Designing a minibinder for Hyphomonas alpha-ribazole phosphatase

The site on alpha-ribazole phosphatase from Hyphomonas poses a problem of mixed chemistry. Aromatic and aliphatic side chains, which favor being covered, lie among charged and polar groups, which give up water only at a cost. A small helical binder has to accommodate both.

Target sequence: MALILLRHTQPDITPGICYGRSDISLPGSFTSDAEAVLATLPEFDRIVSSPLTRCRKLAEFVARHHDISVSVETRLQEMDFGKWECCPWSDIPRKELDIWANSFFHARPHGGESVAMLKARSLEALAEWNTPDTTTLVVTHAGVIKMALAKSAAATDHNQTINYGCFEILTEVRTAE

Starting binder: MSRRRRRMSEETMEKLKELIRELFERAGSREDKLRLFAFVLFMFDNNDAEELVEFARELARKK

Co-folded model of the target and the binder:
């Protein structure tokens, strides 16, 4: 049993802008980007996707080439950044960023989700989809993949990067603690 | 086309470095600096993050 944790392709948004749960549109390069992703994927038995357009459209593209249906899993959405959504990071009030920095895992000065809330819902979903004798393609977001790869709640265990259209393979899902 | 075709402007990069520097100036301990480093990595997960990551790493090493 294994999970292939695939990060969506690059969305149509200016670098440096905060977004998570906002449903950002696809760029004109999407089809070309999705073709490149398809060429890299290992074998899998089923597909589950975040409902957001940048994930769902990639999942549907891959599914058409494999004659497999896509399951939608709302717990695989990116972190909800609340009132920070679609705001340049450089414009976010420093006082609010200070609050988050002082309590990285639990603070939610934006009014959205804490890192702890993201971790709890995403790991619960991934554990349910990691069934015996099945390899599942999981089309999701960087935040979810980081939660799945983190070995502890320690901030330094969340430093892995995952590029657009790239994946990580996971055979064991840690429980949220 | 490379995965780096959308690059951050010079102006945006400088604004984000300023943001990071301001956050690190308030750190009082090594643990706080490491937590801030993880925070930066979580915040700036895009193709242009390497320069911001190196900038933050340099700030985390200072005593």
């Amino acid at each position: 049993m294994a999970l292939i944790l695939l990060r969506h392709t690059q969305p149509d948004i200016t670098p440096g802008i905060c977004y998570g749960r906002s449903d950002i549109s696809l760029p004109g390069s999407f089809t070309s980007d999705a073709e490149a992703v398809l060429a890299t994927l290992p074998e899998f038995d089923r597909i589950v996707s975040s409902p957001l357009t940048r994930c769902r459209k990639l999942a549907e593209f891959v599914a058409r080439h494999h004659d497999i249906s896509v399951s939608v899993e709302t717990r695989l959405q990116e972190m909800d950044f609340g009132k920070w959504e679609c705001c340049p990071w450089s414009d976010i009030p420093r006082k609010e960023l200070d609050i988050w920095a002082n309590s990285f895992f639990h603070a939610r000065p934006h009014g959205g989700e804490s890192v702890a809330m993201l971790k709890a819902r995403s790991l619960e979903a991934l554990a349910e989809w990691n069934t015996p004798d099945t390899t599942t393609l999981v089309v999701t977001h960087a935040g979810v993949i980081k939660m799945a790869l983190a070995k502890s709640a320690a901030a330094t265990d969340h430093n892995q990067t995952i590029n657009y259209g790239c994946f990580e393979i996971l055979t064991e899902v840690r429980t949220a603690e | 086309m490379s995965r780096r075709r959308r690059r951050m402007s010079e102006e945006t990069m400088e604004k984000l470095k300023e943001l990071i520097r301001e956050l690190f100036e308030r750190a009082g301990s090594r643990e706080d600096k490491l937590r801030l480093f993880a925070f930066v990595l979580f915040m700036f997960d895009n193709n242009d993050a390497e320069e911001l990551v190196e900038f933050a790493r340099e700030l985390a090493r200072k005593k």

All structures here are predicted, and every change in binding is a computer model's judgment of them, not a measurement. Each variant is made from the best design so far, called the working design, and compared with it. Swaps always refer to the binder.

1. Problem: What does N47D, in the loop after helix 2, do? Solution: Predicted binding is essentially unchanged, so N47 stays. The asparagine rests against the target's Y164, while the charged aspartate finds no lasting partner. That contact seems to count for little at this stage.

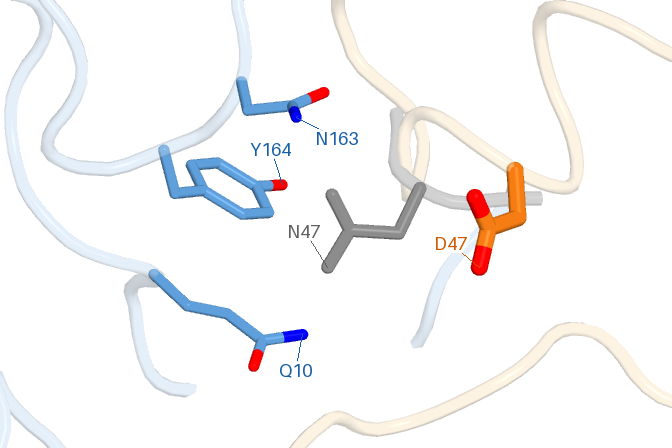
N47D with target Q10, N163 and Y164; in close-ups the old side chain is gray, the new one orange and the target's residues blue. In every panel, a dashed line is a polar contact in that particular model; the text follows the consensus of the predictions, so the two can differ.

2. Problem: How do the loop swaps R5H/F44Y fare? Solution: They leave predicted binding about the same, and neither is kept. Histidine trades the arginine's hydrogen bond to target S29 for packing against target Q10 and Y164. Tyrosine at 44 lies on target W89 as phenylalanine does, with no evident use for its hydroxyl.

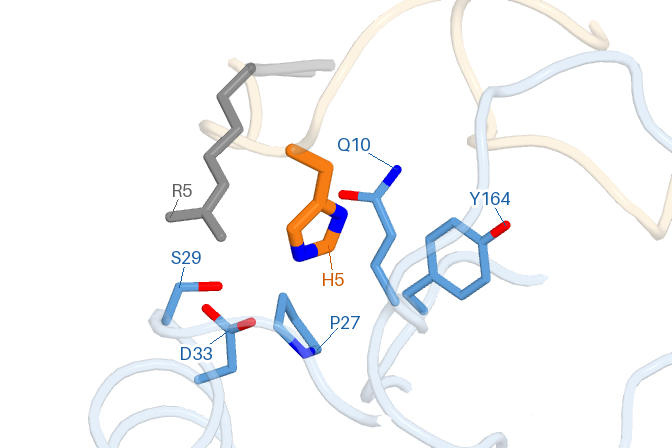
R5H with target Q10, P27, S29, D33 and Y164.

3. Problem: What about R5Y/D32L, in the opening loop and helix 2? Solution: Predicted binding is improved, and this becomes the working design. Tyrosine gives up the bond to target S29 and spreads across Q10, D33 and Y164. Leucine meets target N102, where aspartate has no stable contact. Both add packing surface, so either could be responsible.

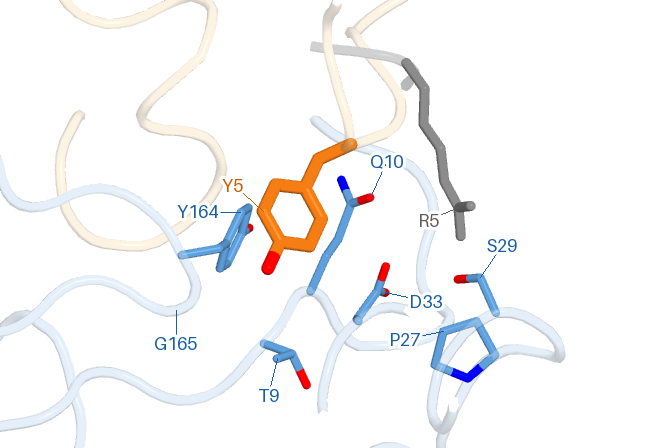
R5Y among target T9, Q10, P27, S29, D33, Y164 and G165.

4. Problem: What happens with L19E/S29L/L36F/N46V, spread over helices and loops? Solution: Predicted binding is sharply reduced, and the swaps are dropped. The binder can no longer be placed reliably, so only the old contacts offer clues. Binder L19 lies against target R94 and L97, and binder L36 against target A101, while positions 29 and 46 hardly engage. A charge or a larger ring may disrupt that leucine packing.

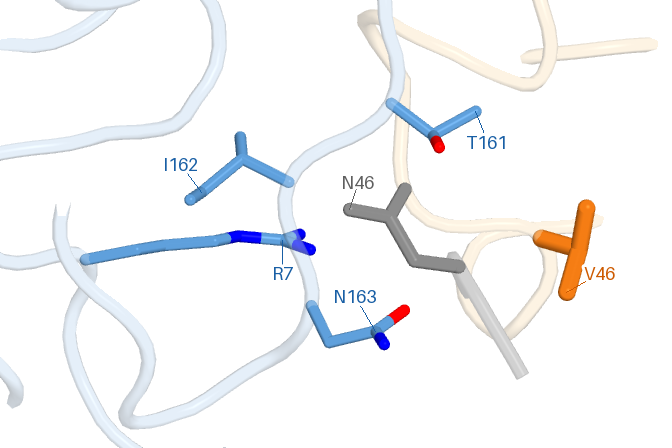
N46V, with the variant laid onto the earlier design's pose, near target R7, T161, I162 and N163.

5. Problem: Do the helix swaps L16I/E31K/F42T make a difference? Solution: Predicted binding holds level, and the working design stands. Isoleucine loosens position 16's contact with target W89, and position 31 stays unengaged with either charge. Binder F42 packs only on target G143 at this point, and threonine instead makes a backbone hydrogen bond to target K146. Gains and losses may cancel.

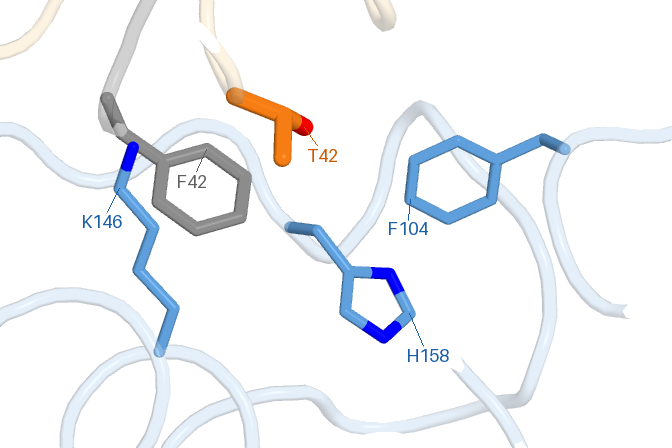
F42T, with the old binder laid onto the new pose, near target F104, K146 and H158.

6. Problem: What comes of K15R/V40I, in helices 1 and 2? Solution: There is no real change in predicted binding, and neither is adopted. Arginine leans on target S90 just as lysine does, and neither residue at 40 holds a target contact. Both swaps preserve the local chemistry.

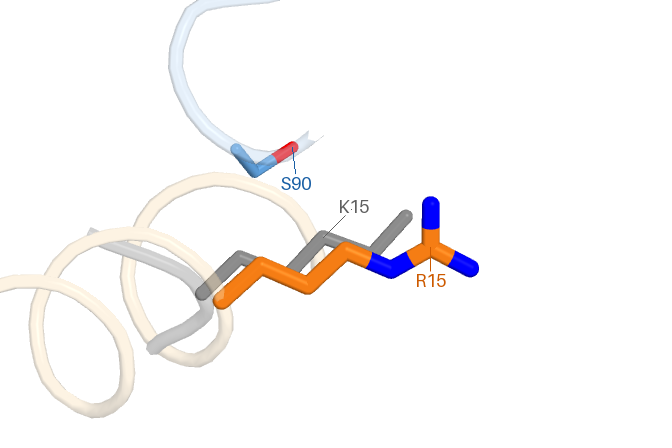
K15R beside target S90.

7. Problem: How does the binder respond to Y5L/T12L/K15N, in the opening loop and helix 1? Solution: Predicted binding is greatly reduced, so the variant is set aside. Its bound arrangement is uncertain. The swaps remove the ring covering target Q10, D33 and Y164, the lysine on target S90, and a threonine that grazes target P15 and G16. Losing the ring is a plausible cause, though it is not tested alone.

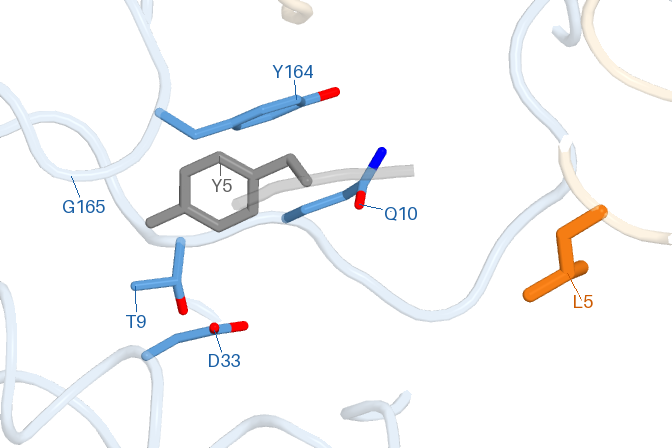
Y5L, with the variant laid onto the earlier design's pose, near target T9, Q10, D33, Y164 and G165.

8. Problem: What is the effect of Y5Q/L16Y/K33N/A38G, from the opening loop through helix 2? Solution: Predicted binding falls steeply, and nothing carries forward. No dependable placement emerges. Position 5 again loses its ring, and a bulkier tyrosine replaces the leucine on target W89. Binder K33 and A38 have no stable target contacts to lose, but glycine could weaken helix 2.

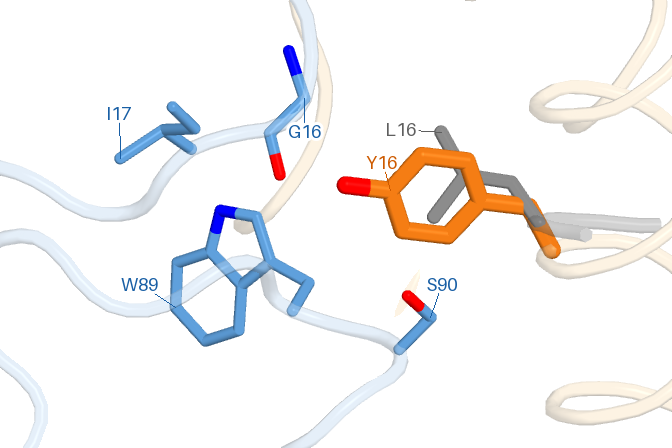
L16Y with target G16, I17, W89 and S90.

9. Problem: Where does R6K/R35N/A38R, in the opening loop and helix 2, lead? Solution: To improved predicted binding and a new working design. Lysine keeps the backbone hydrogen bond to target Q10 and exchanges a bond to target I13 for packing on P15. Binder N35 settles against target F104, which the old arginine only brushes, and binder R38 reaches target F104 and A153. Covering that hydrophobic ring may be what helps.

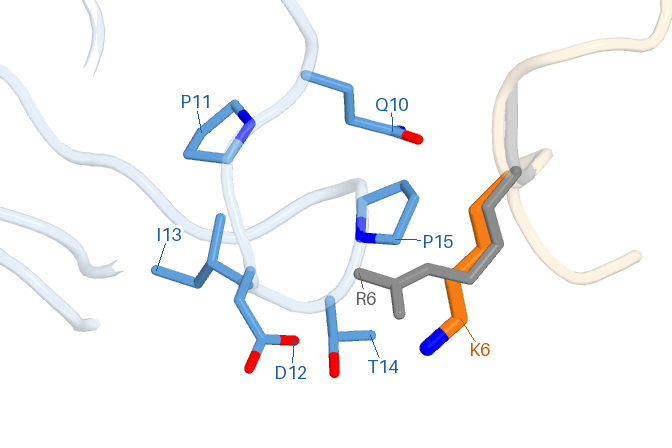
R6K with target Q10, P11, D12, I13, T14 and P15.

10. Problem: What does K6D/L19V, in the opening loop and helix 1, bring? Solution: Predicted binding is reduced, so K6 and L19 remain. Aspartate retains the contacts with target Q10 and P15 but reverses the charge, perhaps unfavorably near target D12. Valine still meets target S90 and R94 but falls short of L97, suggesting that leucine's reach is useful.

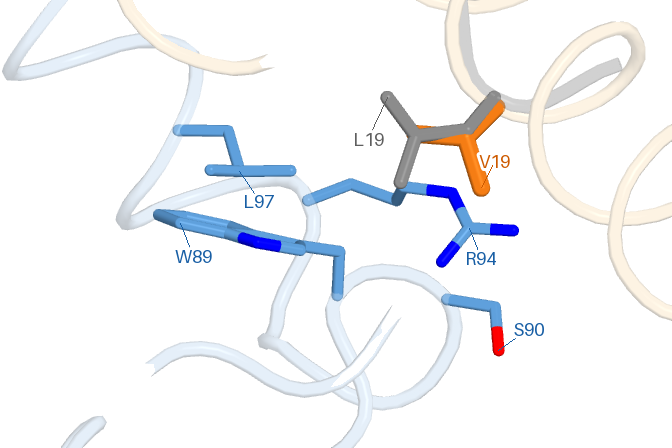
L19V with target W89, S90, R94 and L97.

11. Problem: What does F39I do alone in helix 2? Solution: It improves predicted binding and joins the working design. Both side chains contact target W100 and F104, but isoleucine touches A101 in place of L97. Binder N35 also gains target A101, and binder R4 gains target A36. The credit belongs to this one swap, probably because a compact, branched side chain fits better beside the target's rings.

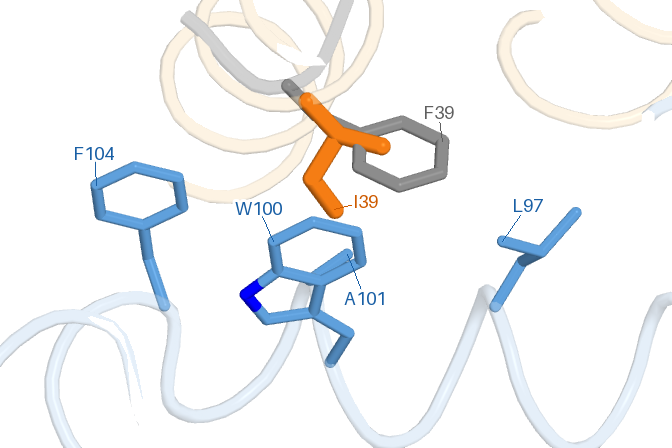
F39I with target L97, W100, A101 and F104.

12. Problem: How does R38A/D45S, in helix 2 and the following loop, turn out? Solution: Predicted binding is improved, and both are kept. Alanine maintains contact with target F104 and trades A153 for A155, while binder F37 and L41 gain target N159. Serine gives up the aspartate's salt bridge to target R7 and its hydrogen bonds to target Y19 and Y164. Those losses do not explain a gain, but helix 2 may sit better, or burying the charge may cost more than its bonds repay.

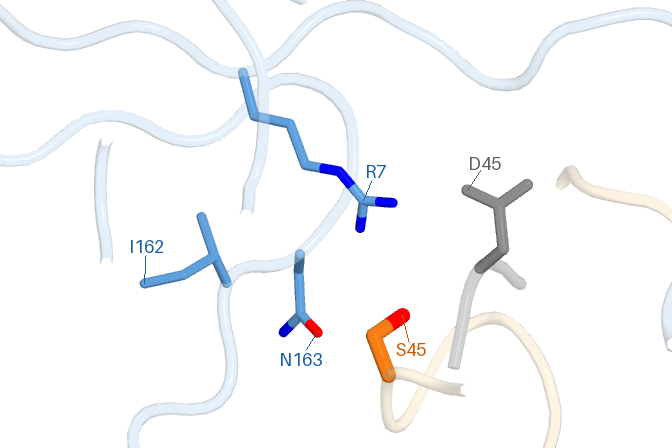
D45S, with the old binder laid onto the new pose, near target R7, I162 and N163.

13. Problem: What follows from L19S/L36F, in helices 1 and 2? Solution: The pair reduces predicted binding and is discarded. Serine loses the packing on target R94 and L97. Phenylalanine extends from target A101 to L97 and D98, but binder N35 loses target F104. Each replacement of binder L19 has accompanied a decline, which suggests that it matters, although other swaps are always present.

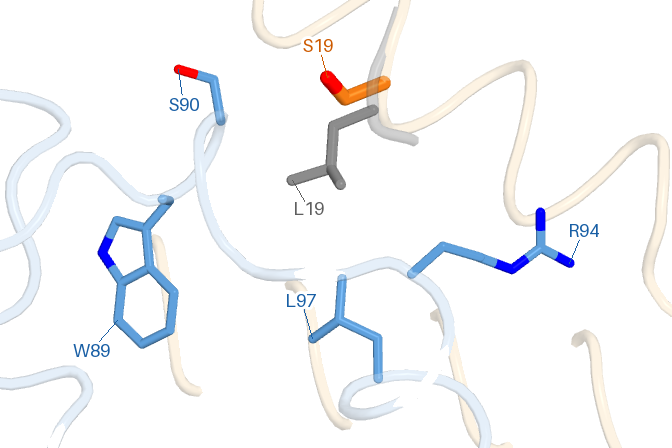
L19S with target W89, S90, R94 and L97.

14. Problem: What about L16N/E31R/N46P/D48E, in the helices and the loop after helix 2? Solution: Predicted binding improves, and all four enter the working design. Where aspartate only skims target Y164, the longer glutamate hydrogen-bonds to target Q10 and Y164 and rests on P15. Proline packs against target T161 and may stiffen the loop, where binder S45 now bonds to target R7. Arginine reaches the backbone of target N102, while asparagine loosens contact with target W89 and S90. The loop's new bonds are a plausible source of the gain.

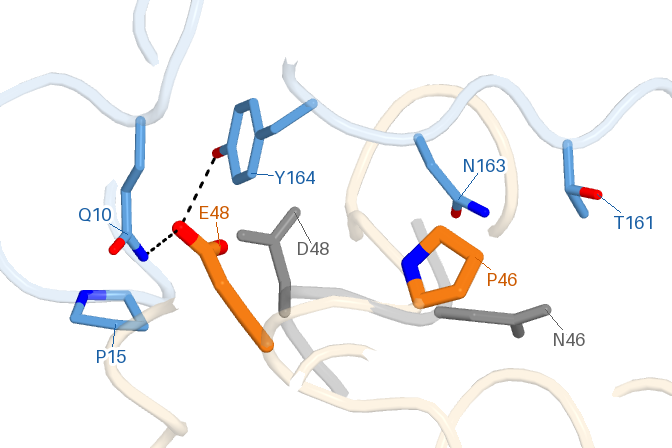
D48E/N46P with target Q10, P15, T161, N163 and Y164.

15. Problem: How does L32Y/L41I/F44Y, in and just after helix 2, compare? Solution: Predicted binding is effectively unchanged, and the swaps are left behind. Binder Y32 adds hydrogen bonding to target D98, and binder I41 adds contacts with target K146 and T161. However, position 44 slips away from target W89, and binder F42 loses target K146. New contacts need not bring a net benefit.

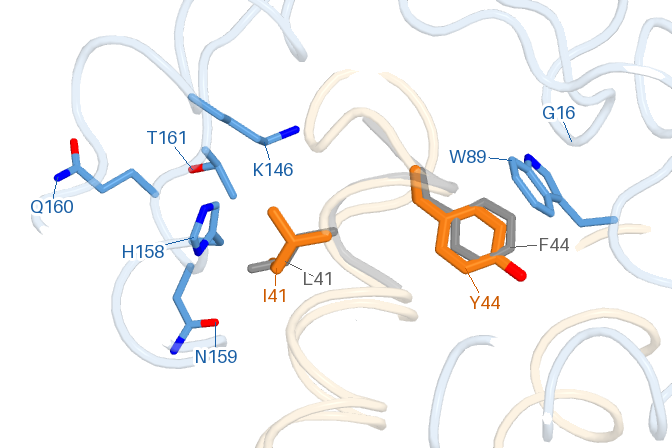
L41I/F44Y with target G16, W89, K146, H158, N159, Q160 and T161.

16. Problem: What do the hydrophobic swaps R4F/E22L/N35F/F42W do across the opening loop and helices? Solution: They reduce predicted binding, and none is retained. Tryptophan keeps the phenylalanine's partners and adds target F81, L118, G143 and M147. But positions 4 and 22 lose their salt bridges to target D33 and R94, position 35 loses its bond to the backbone of target A101, and binder R26 ends up near the like-charged target R94. These polar costs may outweigh the packing, or tryptophan may crowd the pocket.

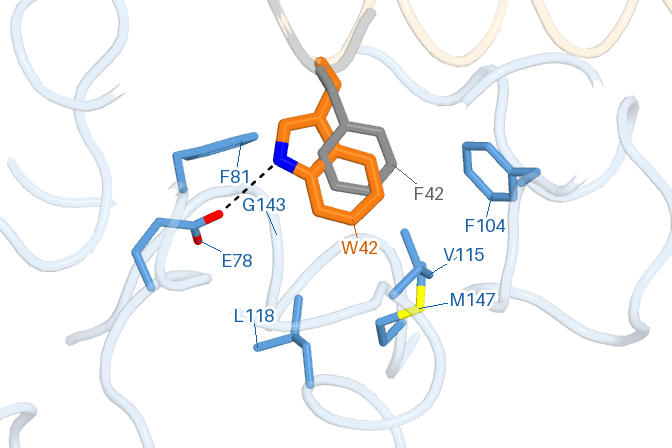
F42W with target E78, F81, F104, V115, L118, G143 and M147.

17. Problem: What results from N16Q/P46Y/E48F, in helix 1 and the loop after helix 2? Solution: Predicted binding is strongly reduced, and the working design stays. Glutamine gains a hydrogen bond to target W89, and tyrosine touches target N163 as well as T161. Phenylalanine, however, lies on target P15 and G16 and cannot make the glutamate's bonds to target Q10 and Y164. Losing those, along with proline's rigidity, may account for the drop.

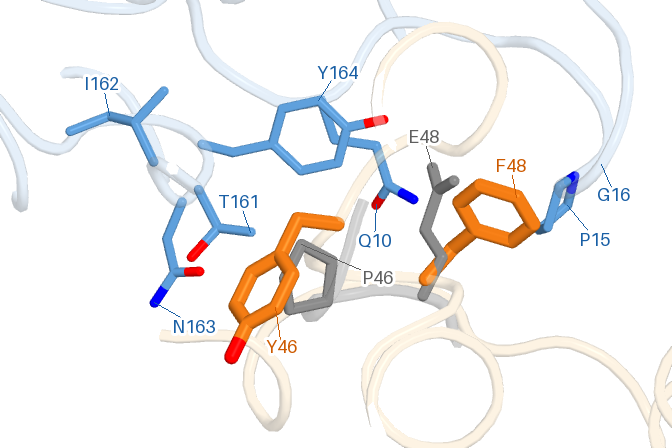
E48F/P46Y with target Q10, P15, G16, T161, I162, N163 and Y164.

18. Problem: How does E10P/E22D/R31E/N47D, in the helices and the loop after helix 2, perform? Solution: Predicted binding stays about where it is, so the variant is not taken up. Position 10 has no stable target contact either way. Binder D22 preserves the salt bridge to target R94, and binder D47 keeps the contacts with target N163 and Y164. Position 31 loses its bond to target N102, which suggests that bond is dispensable.

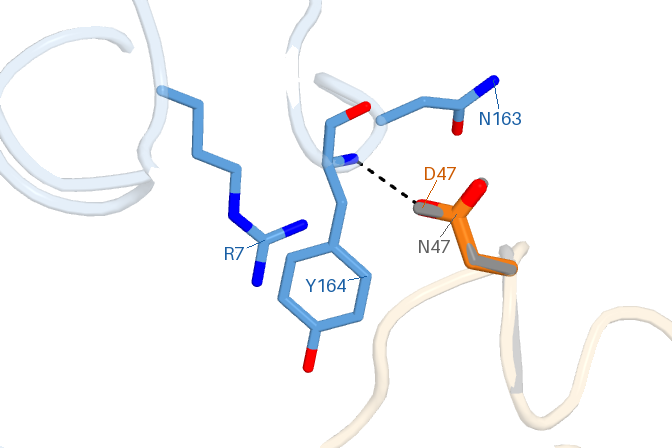
N47D with target R7, N163 and Y164.

The best design overall is variant 14, with predicted binding greatly improved over the start and a confidently modelled interface. It carries R5Y/R6K/L16N/E31R/D32L/R35N/F39I/D45S/N46P/D48E, with position 38 back at its original alanine.

Final binder: MSRRYKRMSEETMEKNKELIRELFERAGSRRLKLNLFAIVLFMFSPNEAEELVEFARELARKK

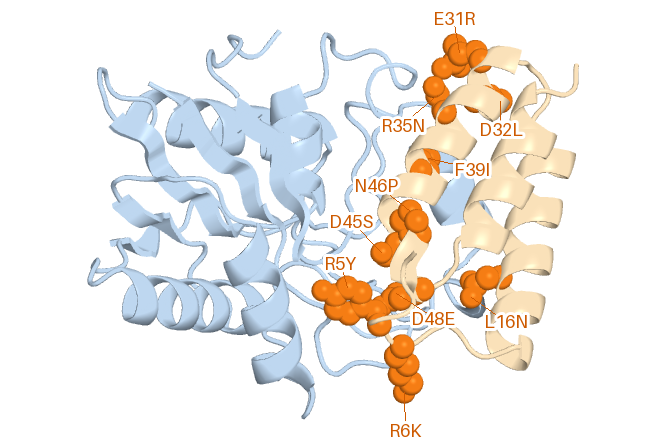
The whole final complex, with the target pale blue, the binder pale orange and side chains that differ from the start as orange spheres.

What does this target want from a binder? The predictions favor a hydrophobic center with side chains of the right size. The clearest case is binder position 39, where isoleucine does better than phenylalanine against target W100, A101 and F104. Around it, modest side chains at 35 and 38 cover target F104, and leucine at 36 meets target A101. Phenylalanine at 42 sits among target M79, W100, F104 and V115, although an earlier design tolerates threonine there. On helix 1, leucine at 19 is favored beside target R94.

At the edges, the predictions favor a ring at binder position 5, tyrosine in the best design, over target Q10 and Y164. They also favor a loop with serine at 45, proline at 46 and a glutamate at 48 long enough to hydrogen-bond to those same two target residues. Complementary charges complete the interface: binder R4 with target D33, an acid at binder position 22 with target R94, and binder R26 with target D98.

The predictions argue against removing the ring at 5, shortening or charging position 19, putting phenylalanine at 36, and exchanging the polar partners at 4, 22, 35 or 48 for hydrophobic bulk. Most of these lessons come from swaps made together, so they are firmer as a pattern than as rules for any single position.